# Reading a Helical Binder Against an ArsR-Family Regulator

The target is an ArsR family transcriptional regulator from Bacteria, possibly one domain of it: MPQTLDDVARTDVPVEPEPTTQPAGAAEAAAREAAACLFHGFGDRSRLAIVQHLVIGEHRVVDLTAHLGLAQSTVSKHLACLLDCGIVTVRAQGRASVFALAHPAATLELLSAAERLLGLTGDAVVLCPRYGSTTMDEGVAS
The binder is a 76-residue minibinder, which starts as: MSLYERARERKRRAEERYPPTNEDAEELMDNYNIVFEYQLRKIEKAEDAGDPSAEELAREFDELLEEFERVYEELR

Structure prediction before any mutation:
């Protein structure tokens, strides 16, 4: 008899385990999917190069092809990926489309964190162009 | 009709009225299609989320279409 009357309790939550856990578990899975998409956007050397140029300022597709030496169709596919991941935005300007970082400050913070992590993994590098210009390279006599 | 569906229909009508008949018009359409699809995706996401910004996004899309038409007319 213990459980027959308690089955009425299905009207409420005390299904013990943790009703909140199921929403939290689904939220965690969704968060991993969003993060994976974001990292996929950055996870290509050509897309990283595009992002590094966009740190400096907005660019048209033709500007990026000239800087990167990539075919325009290749740059356009990478830009579509970056748009889809939310890393870049696009707007019309006259006859052209112009791309910019969607969130420049957050992107710079992420690149800086990646530089620190790479330093810890043994690949000290510069991803942020403002520190990759030449003055420190020229002055380093080591 | 949803805001997304109305925006898509307006894009389709614009493409019929302003076909890419030469290289300059093709390039114009290619550039603007990137922006159109990006803005349509924003409208769709906002509507799916019940976000009141969807109406403002739809108005921005209409402004984008008007700009496309103006730039196309300059190519003539």
């Amino acid at each position: 008899m213990p459980q027959t009357l308690d089955d009425v309790a299905r009207t409420d939550v005390p299904v013990e385990p943790e009703p909140t856990t199921q929403p939290a578990g689904a939220a965690e899975a969704a968060a991993r999917e969003a993060a994976a998409c974001l990292f996929h956007g950055f996870g290509d050397r050509s897309r990283l190069a595009i992002v590094q140029h966009l740190v400096i300022g907005e660019h048209r597709v033709v500007d990026l092809t000239a800087h990167l030496g990539l075919a325009q169709s290749t740059v356009s596919k990478h830009l579509a990926c970056l748009l889809d991941c939310g890393i870049v935005t696009v707007r019309a300007q006259g006859r052209a489309s112009v791309f910019a970082l969607a969130h420049p400050a957050a992107t710079l913070e992420l690149l800086s964190a990646a530089e620190r992590l790479l330093g810890l993994t043994g690949d000290a590098v510069v991803l942020c162009p403002r520190y990759g210009s030449t003055t420190m390279d020229e002055g380093v006599a080591s | 009709m949803s805001l997304y569906e109305r925006a898509r229909e307006r894009k389709r009508r614009a493409e019929e009225r302003y076909p890419p008949t030469n290289e300059d018009a093709e390039e114009l359409m290619d550039n603007y299609n990137i922006v159109f699809e990006y803005q349509l995706r924003k409208i769709e996401k906002a509507e799916d989320a019940g976000d009141p910004s969807a109406e403002e996004l739809a108005r921005e899309f209409d402004e984008l279409l008007e700009e496309f038409e103006r730039v196309y007319e300059e190519l003539r």

## The site

ArsR-family proteins are bacterial regulators that bind DNA, and many of them respond to metal ions. The site on this one has two characters. Target helices offer a largely greasy surface, with Val61, Leu79, Ala80 and Leu83, alongside the polar Gln72 and Ser76 and the acidic Asp84. Target strands, running from Val88 to Arg91 and from Ala96 to Phe99, flank a loop that holds Gly94 and the positively charged Arg95.

The starting binder meets this surface mainly with helix 2, while helix 3 reaches the loop. Every structure here is modelled, and every verdict on whether a mutation helps, hurts or leaves binding unchanged is computed too; nothing is measured. The incumbent is the best design so far, and each step mutates it.

## Where two helices meet the loop

What happens when two positions shrink together, Tyr32 on helix 2 and Val71 on helix 3, as Y32T/V71A?

Result: the double mutant ranks far lower, and the incumbent stays. In the incumbent, Tyr32 lies against the target's Ala92 and Arg95 and hydrogen-bonds to the backbone of Gly94, while Val71 covers Gly94 and Arg95. With both changed, the model finds no arrangement it trusts. Lost side-chain bulk probably matters, but the pair cannot say which mutation costs more.

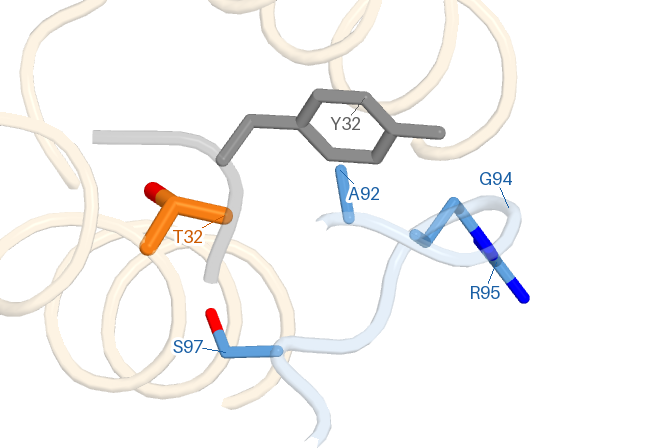
Y32T in close-up, with the old side chain gray, the new one orange, and the target's Ala92, Gly94, Arg95 and Ser97 blue. In every panel, a dashed line is a polar contact in that particular model; the text counts only contacts that most of the models share.

Can helix 3 carry a polar side chain at position 71, as in V71N alone?

Result: V71N is far inferior by the score, so the incumbent stays again. Val71 packs against the target's Gly94 and Arg95; with asparagine there, no dependable pose remains. A likely reason is that a polar amide replaces a greasy side chain at a packed position.

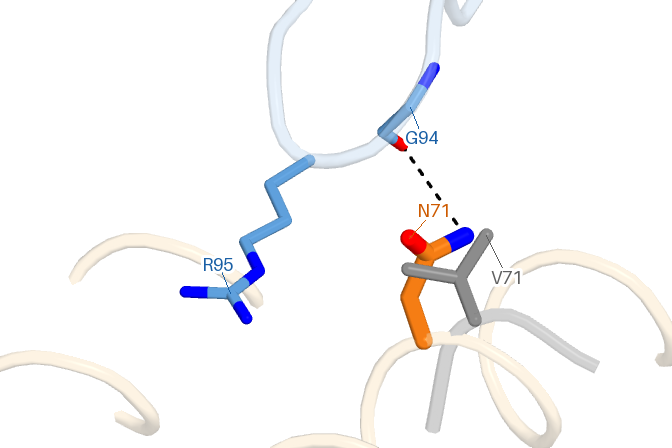
V71N in close-up, beside the target's Gly94 and Arg95.

## The greasy pocket and the loop's edge

Ile34 sits midway along helix 2. Does a flat aromatic ring suit this position, as in I34F?

Result: I34F is expected to be a stronger binder and becomes the incumbent. Ile34 touches the target's Val90 and Phe99. Phe34 keeps both and adds Ser76, Leu79 and Ala80, so it spans strand and helix. The larger ring probably fills more of this mostly greasy pocket.

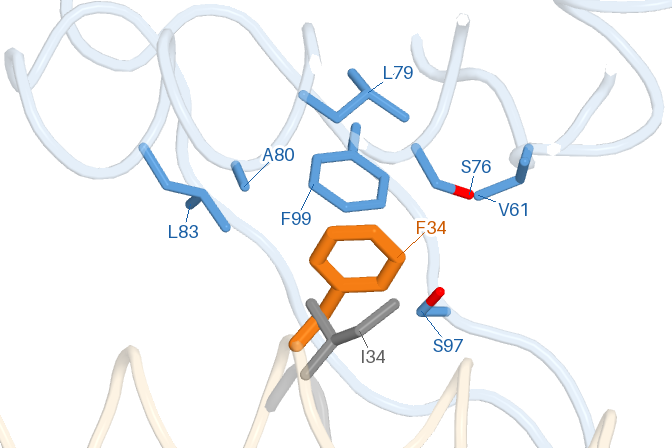
I34F in close-up, with the target's Val61, Ser76, Leu79, Ala80, Leu83, Ser97 and Phe99.

Back on helix 3, what do two tyrosines do, as F68Y/V71Y?

Result: the pair ranks higher and is carried forward. Tyr71 still packs on the target's Gly94 and Arg95, as Val71 does, whereas residue 68 has no steady target contact before or after. The binder's Asn31 also moves a hydrogen bond from the backbone of Arg95 to that of Ser97. A larger side chain at 71 may cover the loop better, but the gain belongs to the pair.

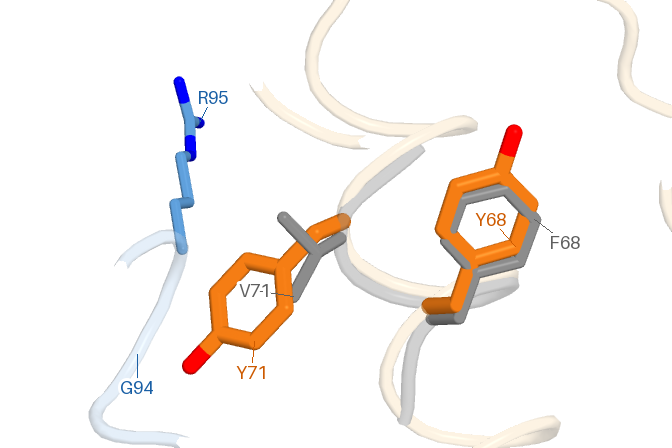
V71Y and F68Y in close-up, with the old binder laid onto the new pose, beside the target's Gly94 and Arg95.

## Charges and polar groups at the rim

Arg41 lies further along helix 2. Does it matter which positive side chain stands there, as in R41K?

Result: R41K is about as likely to bind as the incumbent, by the model, and is not carried forward. Arginine and lysine both form a salt bridge with the target's Asp84. Keeping the positive charge is probably enough.

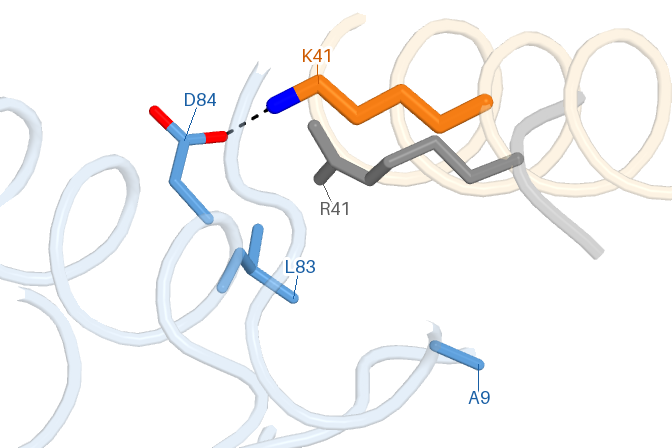
R41K in close-up, with the target's Ala9, Leu83 and Asp84.

What if an acid on helix 3 becomes one carbon shorter, as in E67D?

Result: the score hardly separates the two, and the incumbent stays. Glu67 only grazes the target's Ala92, and Asp67 has no steady contact at all. With so little contact to lose, a flat result is unsurprising.

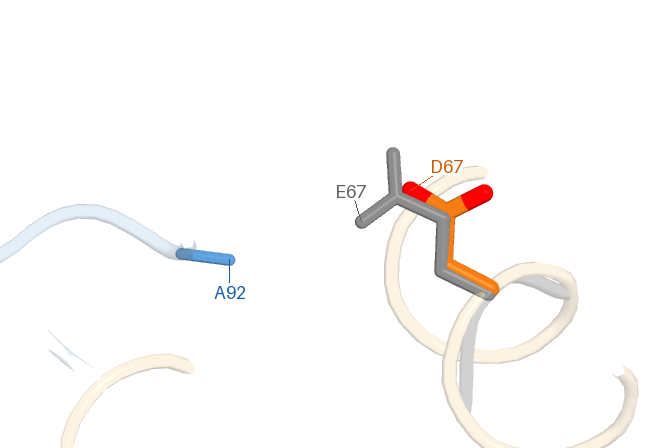
E67D in close-up, beside the target's Ala92.

Tyr32 returns, this time losing only its hydroxyl. Is the ring enough by itself, as in Y32F?

Result: Y32F ranks lower, and the incumbent stays. Phe32 still packs on the target's Ala92 and Arg95, but the hydrogen bond to the backbone of Gly94 is gone. That missing polar contact is the likely cost.

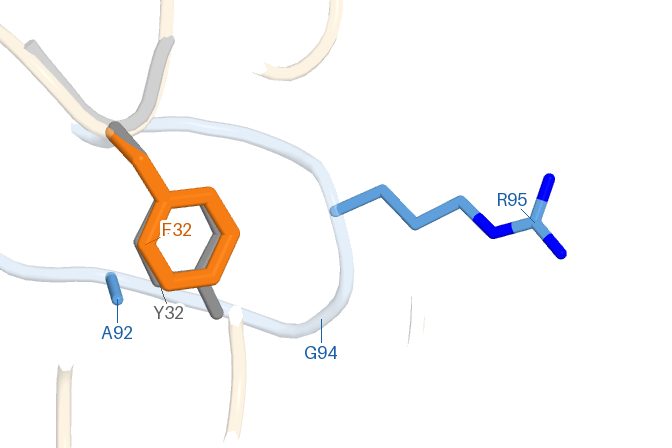
Y32F in close-up, with the target's Ala92, Gly94 and Arg95.

## Phe34 and the helix 3 face

Would a branched, non-aromatic side chain serve as well in the pocket, as in F34L?

Result: F34L is expected to be a weaker binder and is set aside. Phe34 reaches the target's Ser76, Leu79, Ala80, Val90 and Phe99; Leu34 keeps only Ser76 and Phe99. Elsewhere, Asn31 swaps its backbone partner from Ser97 to Arg95, and Val35 loses Arg91. The smaller side chain probably fills the pocket less completely.

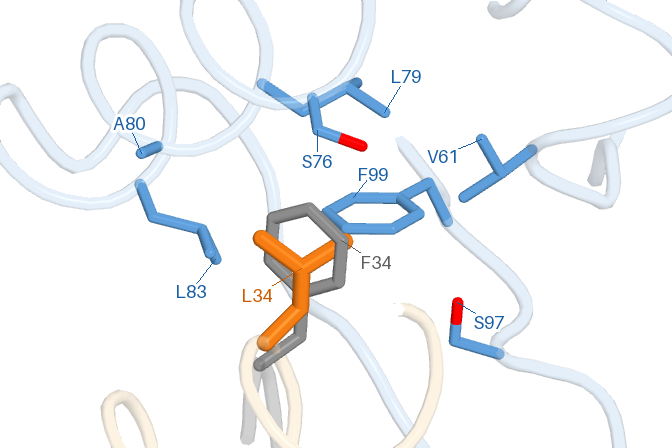
F34L in close-up, with the target's Val61, Ser76, Leu79, Ala80, Leu83, Ser97 and Phe99.

Does Tyr71 need its hydroxyl, as Y71F asks?

Result: the two designs rank about level, and the incumbent keeps its tyrosine. Either ring packs on the target's Gly94 and Arg95. The aromatic surface, rather than the hydroxyl, is probably what counts here.

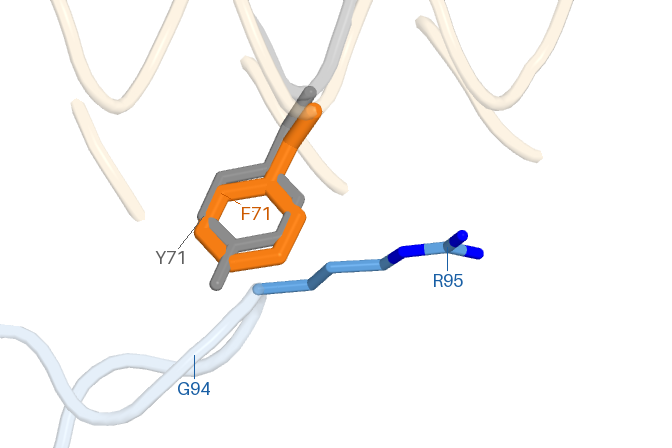
Y71F in close-up, beside the target's Gly94 and Arg95.

How much depends on the side chain at 34 being large at all, as tested by F34A?

Result: F34A is far less likely to bind, by the model, and the incumbent stays. Ala34 has only faint contact with the target's Leu83, Val90 and Phe99, and the packing on Ser76, Leu79 and Ala80 disappears. Asn31 again trades the backbone of Ser97 for that of Arg95. A methyl group is probably too small to fill the space.

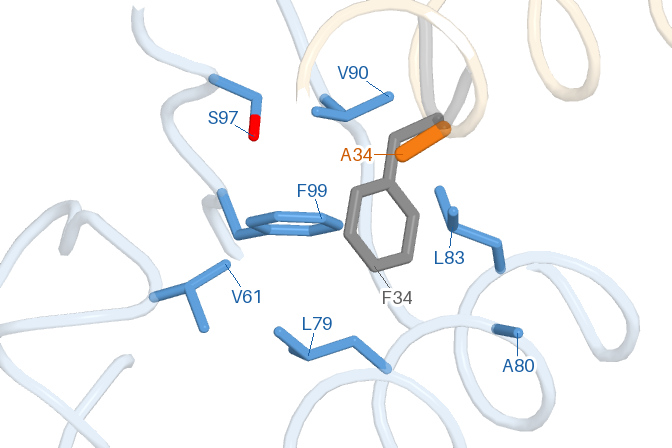
F34A in close-up, with the target's Val61, Leu79, Ala80, Leu83, Val90, Ser97 and Phe99.

Glu74, on helix 3, carries a negative charge. What if that charge is reversed, as in E74K?

Result: E74K is inferior by the score and is not kept. Glu74 forms a salt bridge with the target's Arg95; Lys74 makes only slight contact with it. Two positive charges repel, which plausibly explains the drop.

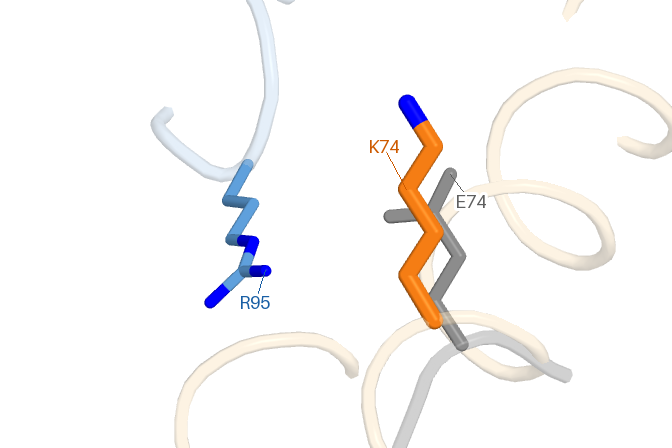
E74K in close-up, beside the target's Arg95.

Can a long, flexible, greasy side chain replace the ring at 34, as in F34M?

Result: F34M ranks lower, leaving the incumbent in place. Met34 holds the target's Ser76, Leu79, Ala80 and Phe99 but loses Val90, even as Asn31 gains a hydrogen bond to the backbone of Arg95. The lost contact with Val90 may contribute, though most of the packing survives.

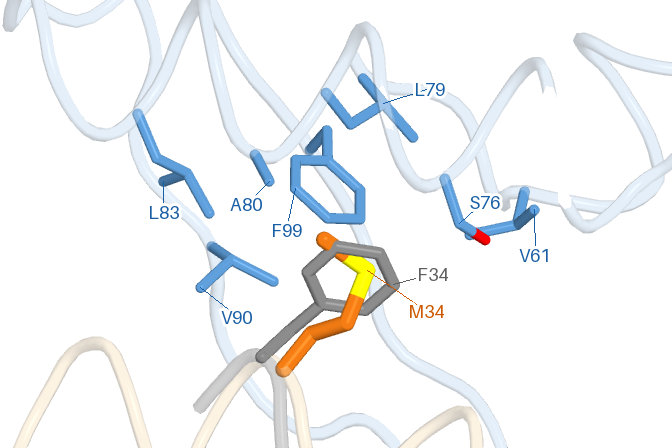
F34M in close-up, with the target's Val61, Ser76, Leu79, Ala80, Leu83, Val90 and Phe99.

Leu75 is Glu74's neighbor on helix 3. Does a ring improve matters here, as in L75F?

Result: L75F is expected to be a weaker binder, and the incumbent stays. Leucine and phenylalanine both pack on the target's Arg95, so the contacts do not explain the loss.

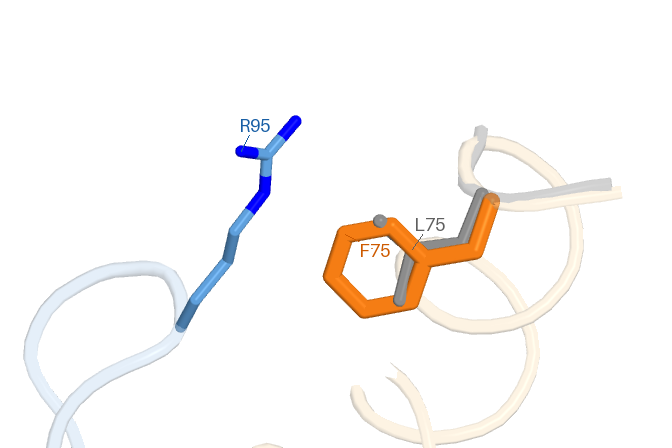
L75F in close-up, beside the target's Arg95.

## The helix 2 face beside Val61

Asp30 has no steady target contact. What if this acid becomes a long greasy side chain, as in D30M?

Result: D30M is superior by the score and becomes the incumbent. Met30 now packs on the target's Val61, and Asn31 gains a hydrogen bond to the backbone of Arg95. Replacing a charge with a greasy side chain probably suits a greasy neighbor.

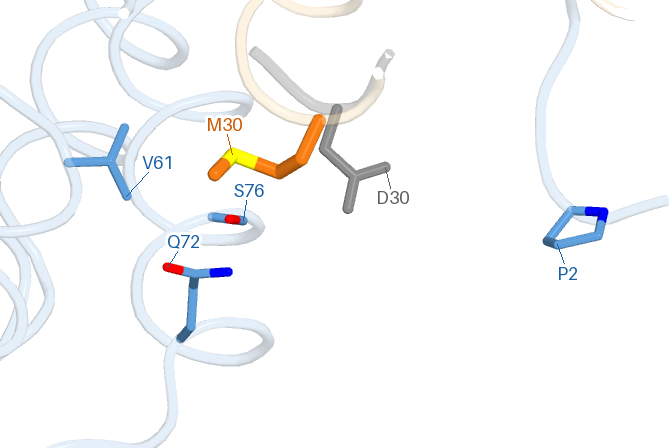
D30M in close-up, with the target's Pro2, Val61, Gln72 and Ser76.

With Met30 in place, is leucine now acceptable at 34, as F34L asks once more?

Result: F34L again ranks below the incumbent, which stays. In this background Phe34 touches the target's Val61, Ser76, Leu79, Ala80, Leu83, Val90 and Phe99. Leu34 keeps Ser76, Ala80 and Phe99. Met30 picks up Ser76, while Val35 loses Arg91. The smaller side chain again probably leaves the pocket less well filled.

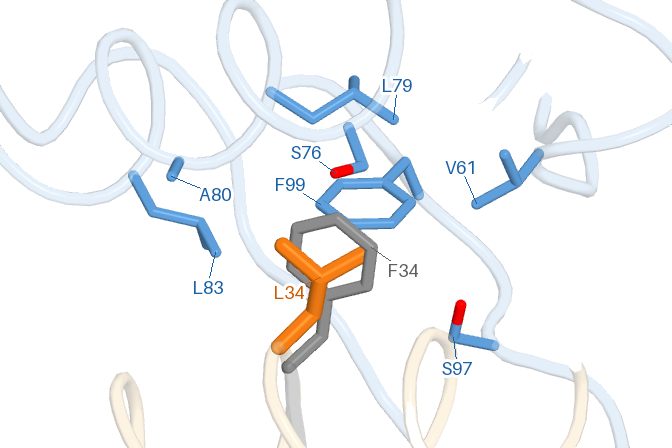
F34L in close-up, made with Met30 present, with the target's Val61, Ser76, Leu79, Ala80, Leu83, Ser97 and Phe99.

What follows when helix 2 gives up an amide and a positive charge together, as N31F/R41N?

Result: the double mutant is far less likely to bind, by the model, and is dropped. Asn31 hydrogen-bonds to Ser97 and to the backbones of Arg95 and Ser97 on the target, and packs on Ala96 and Ser97. Arg41 pairs with Asp84. No trustworthy pose survives the change. Lost polar and charged partners are a plausible cause, but the two mutations cannot be separated.

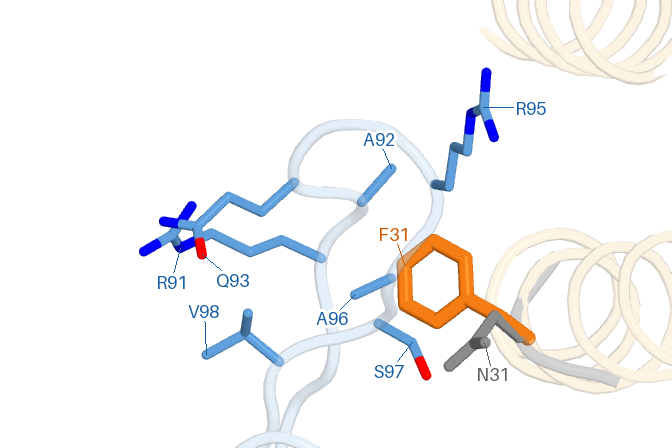
N31F in close-up, with the variant laid onto the earlier design's pose, and the target's Arg91, Ala92, Gln93, Arg95, Ala96, Ser97 and Val98.

Can helix 2 take a proline while helix 3 takes a shorter acid, as V35P/E74D?

Result: the pair ranks far lower, and the incumbent stays. Val35 packs on the target's Val90, Arg91 and Ala92, but Pro35 only brushes Ser97. Glu74's salt bridge with Arg95 has no replacement from Asp74. The whole pose shifts, and Met30 leaves Val61 for Val62. Proline fits poorly inside a helix, a likely contributor, though the shared blame remains unresolved.

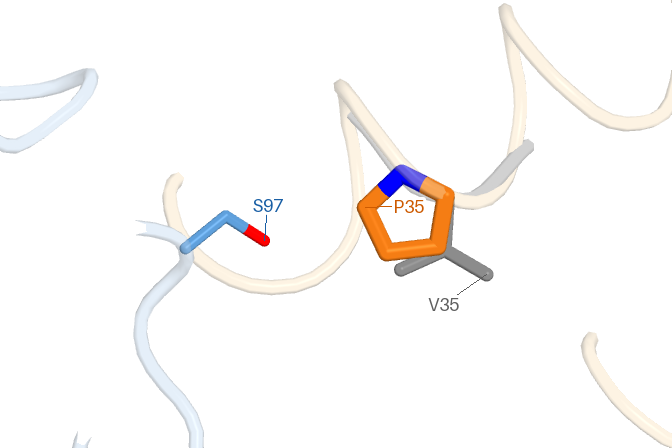
V35P in close-up, with the old binder laid onto the new pose, beside the target's Ser97.

Could a ring at 30 make up for a smaller side chain at 34, as M30F/F34L?

Result: this pair is far inferior by the score, and the incumbent stands. Phe30 packs on the target's Val61 and adds Gln72, yet Leu34 holds only Val61, Leu79 and Phe99. The reduced packing at 34 probably contributes; M30F alone is untested.

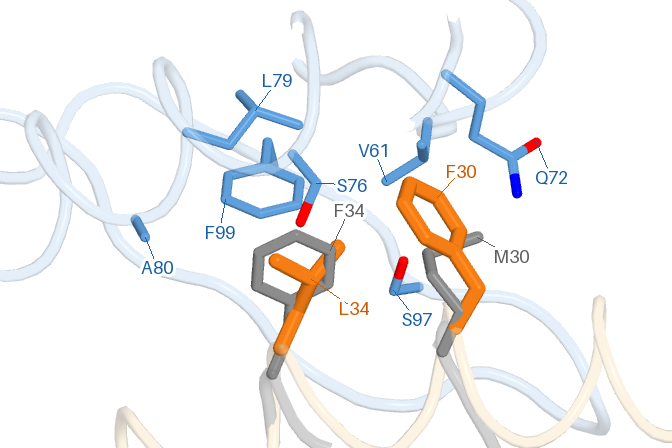
F34L and M30F in close-up, with the target's Val61, Gln72, Ser76, Leu79, Ala80, Ser97 and Phe99.

## The design that remains

The overall best design carries I34F, F68Y/V71Y and D30M, and it ranks far higher than the start: MSLYERARERKRRAEERYPPTNEDAEELMMNYNFVFEYQLRKIEKAEDAGDPSAEELAREFDELLEEYERYYEELR

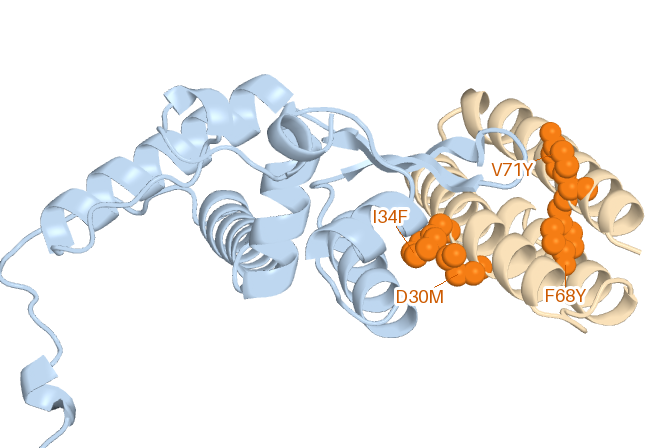
The whole final complex, with the target pale blue, the binder pale orange, and the side chains that differ from the start shown as orange spheres.

## What this target wants from a binder

The predictions favor a helix 2 that buries a ring at position 34. Phenylalanine there ranks above isoleucine, leucine, methionine and alanine, so greasiness alone does not suffice. Nearby, methionine at 30 is favored over aspartate, since it reaches the target's Val61.

Around the target's loop, the predictions favor tyrosine at 32, for both its ring and its hydroxyl. Position 71 suits an aromatic side chain, with or without a hydroxyl, and asparagine is best avoided. Position 74 favors glutamate facing the target's Arg95, not lysine. At 75, leucine is preferred to phenylalanine, for reasons the contacts leave open.

Position 41 accepts either arginine or lysine opposite the target's Asp84. Keeping asparagine at 31 and valine at 35 is the cautious choice: their replacements fare badly, but only alongside other mutations. Position 67 tolerates a shorter acid, so it offers little leverage.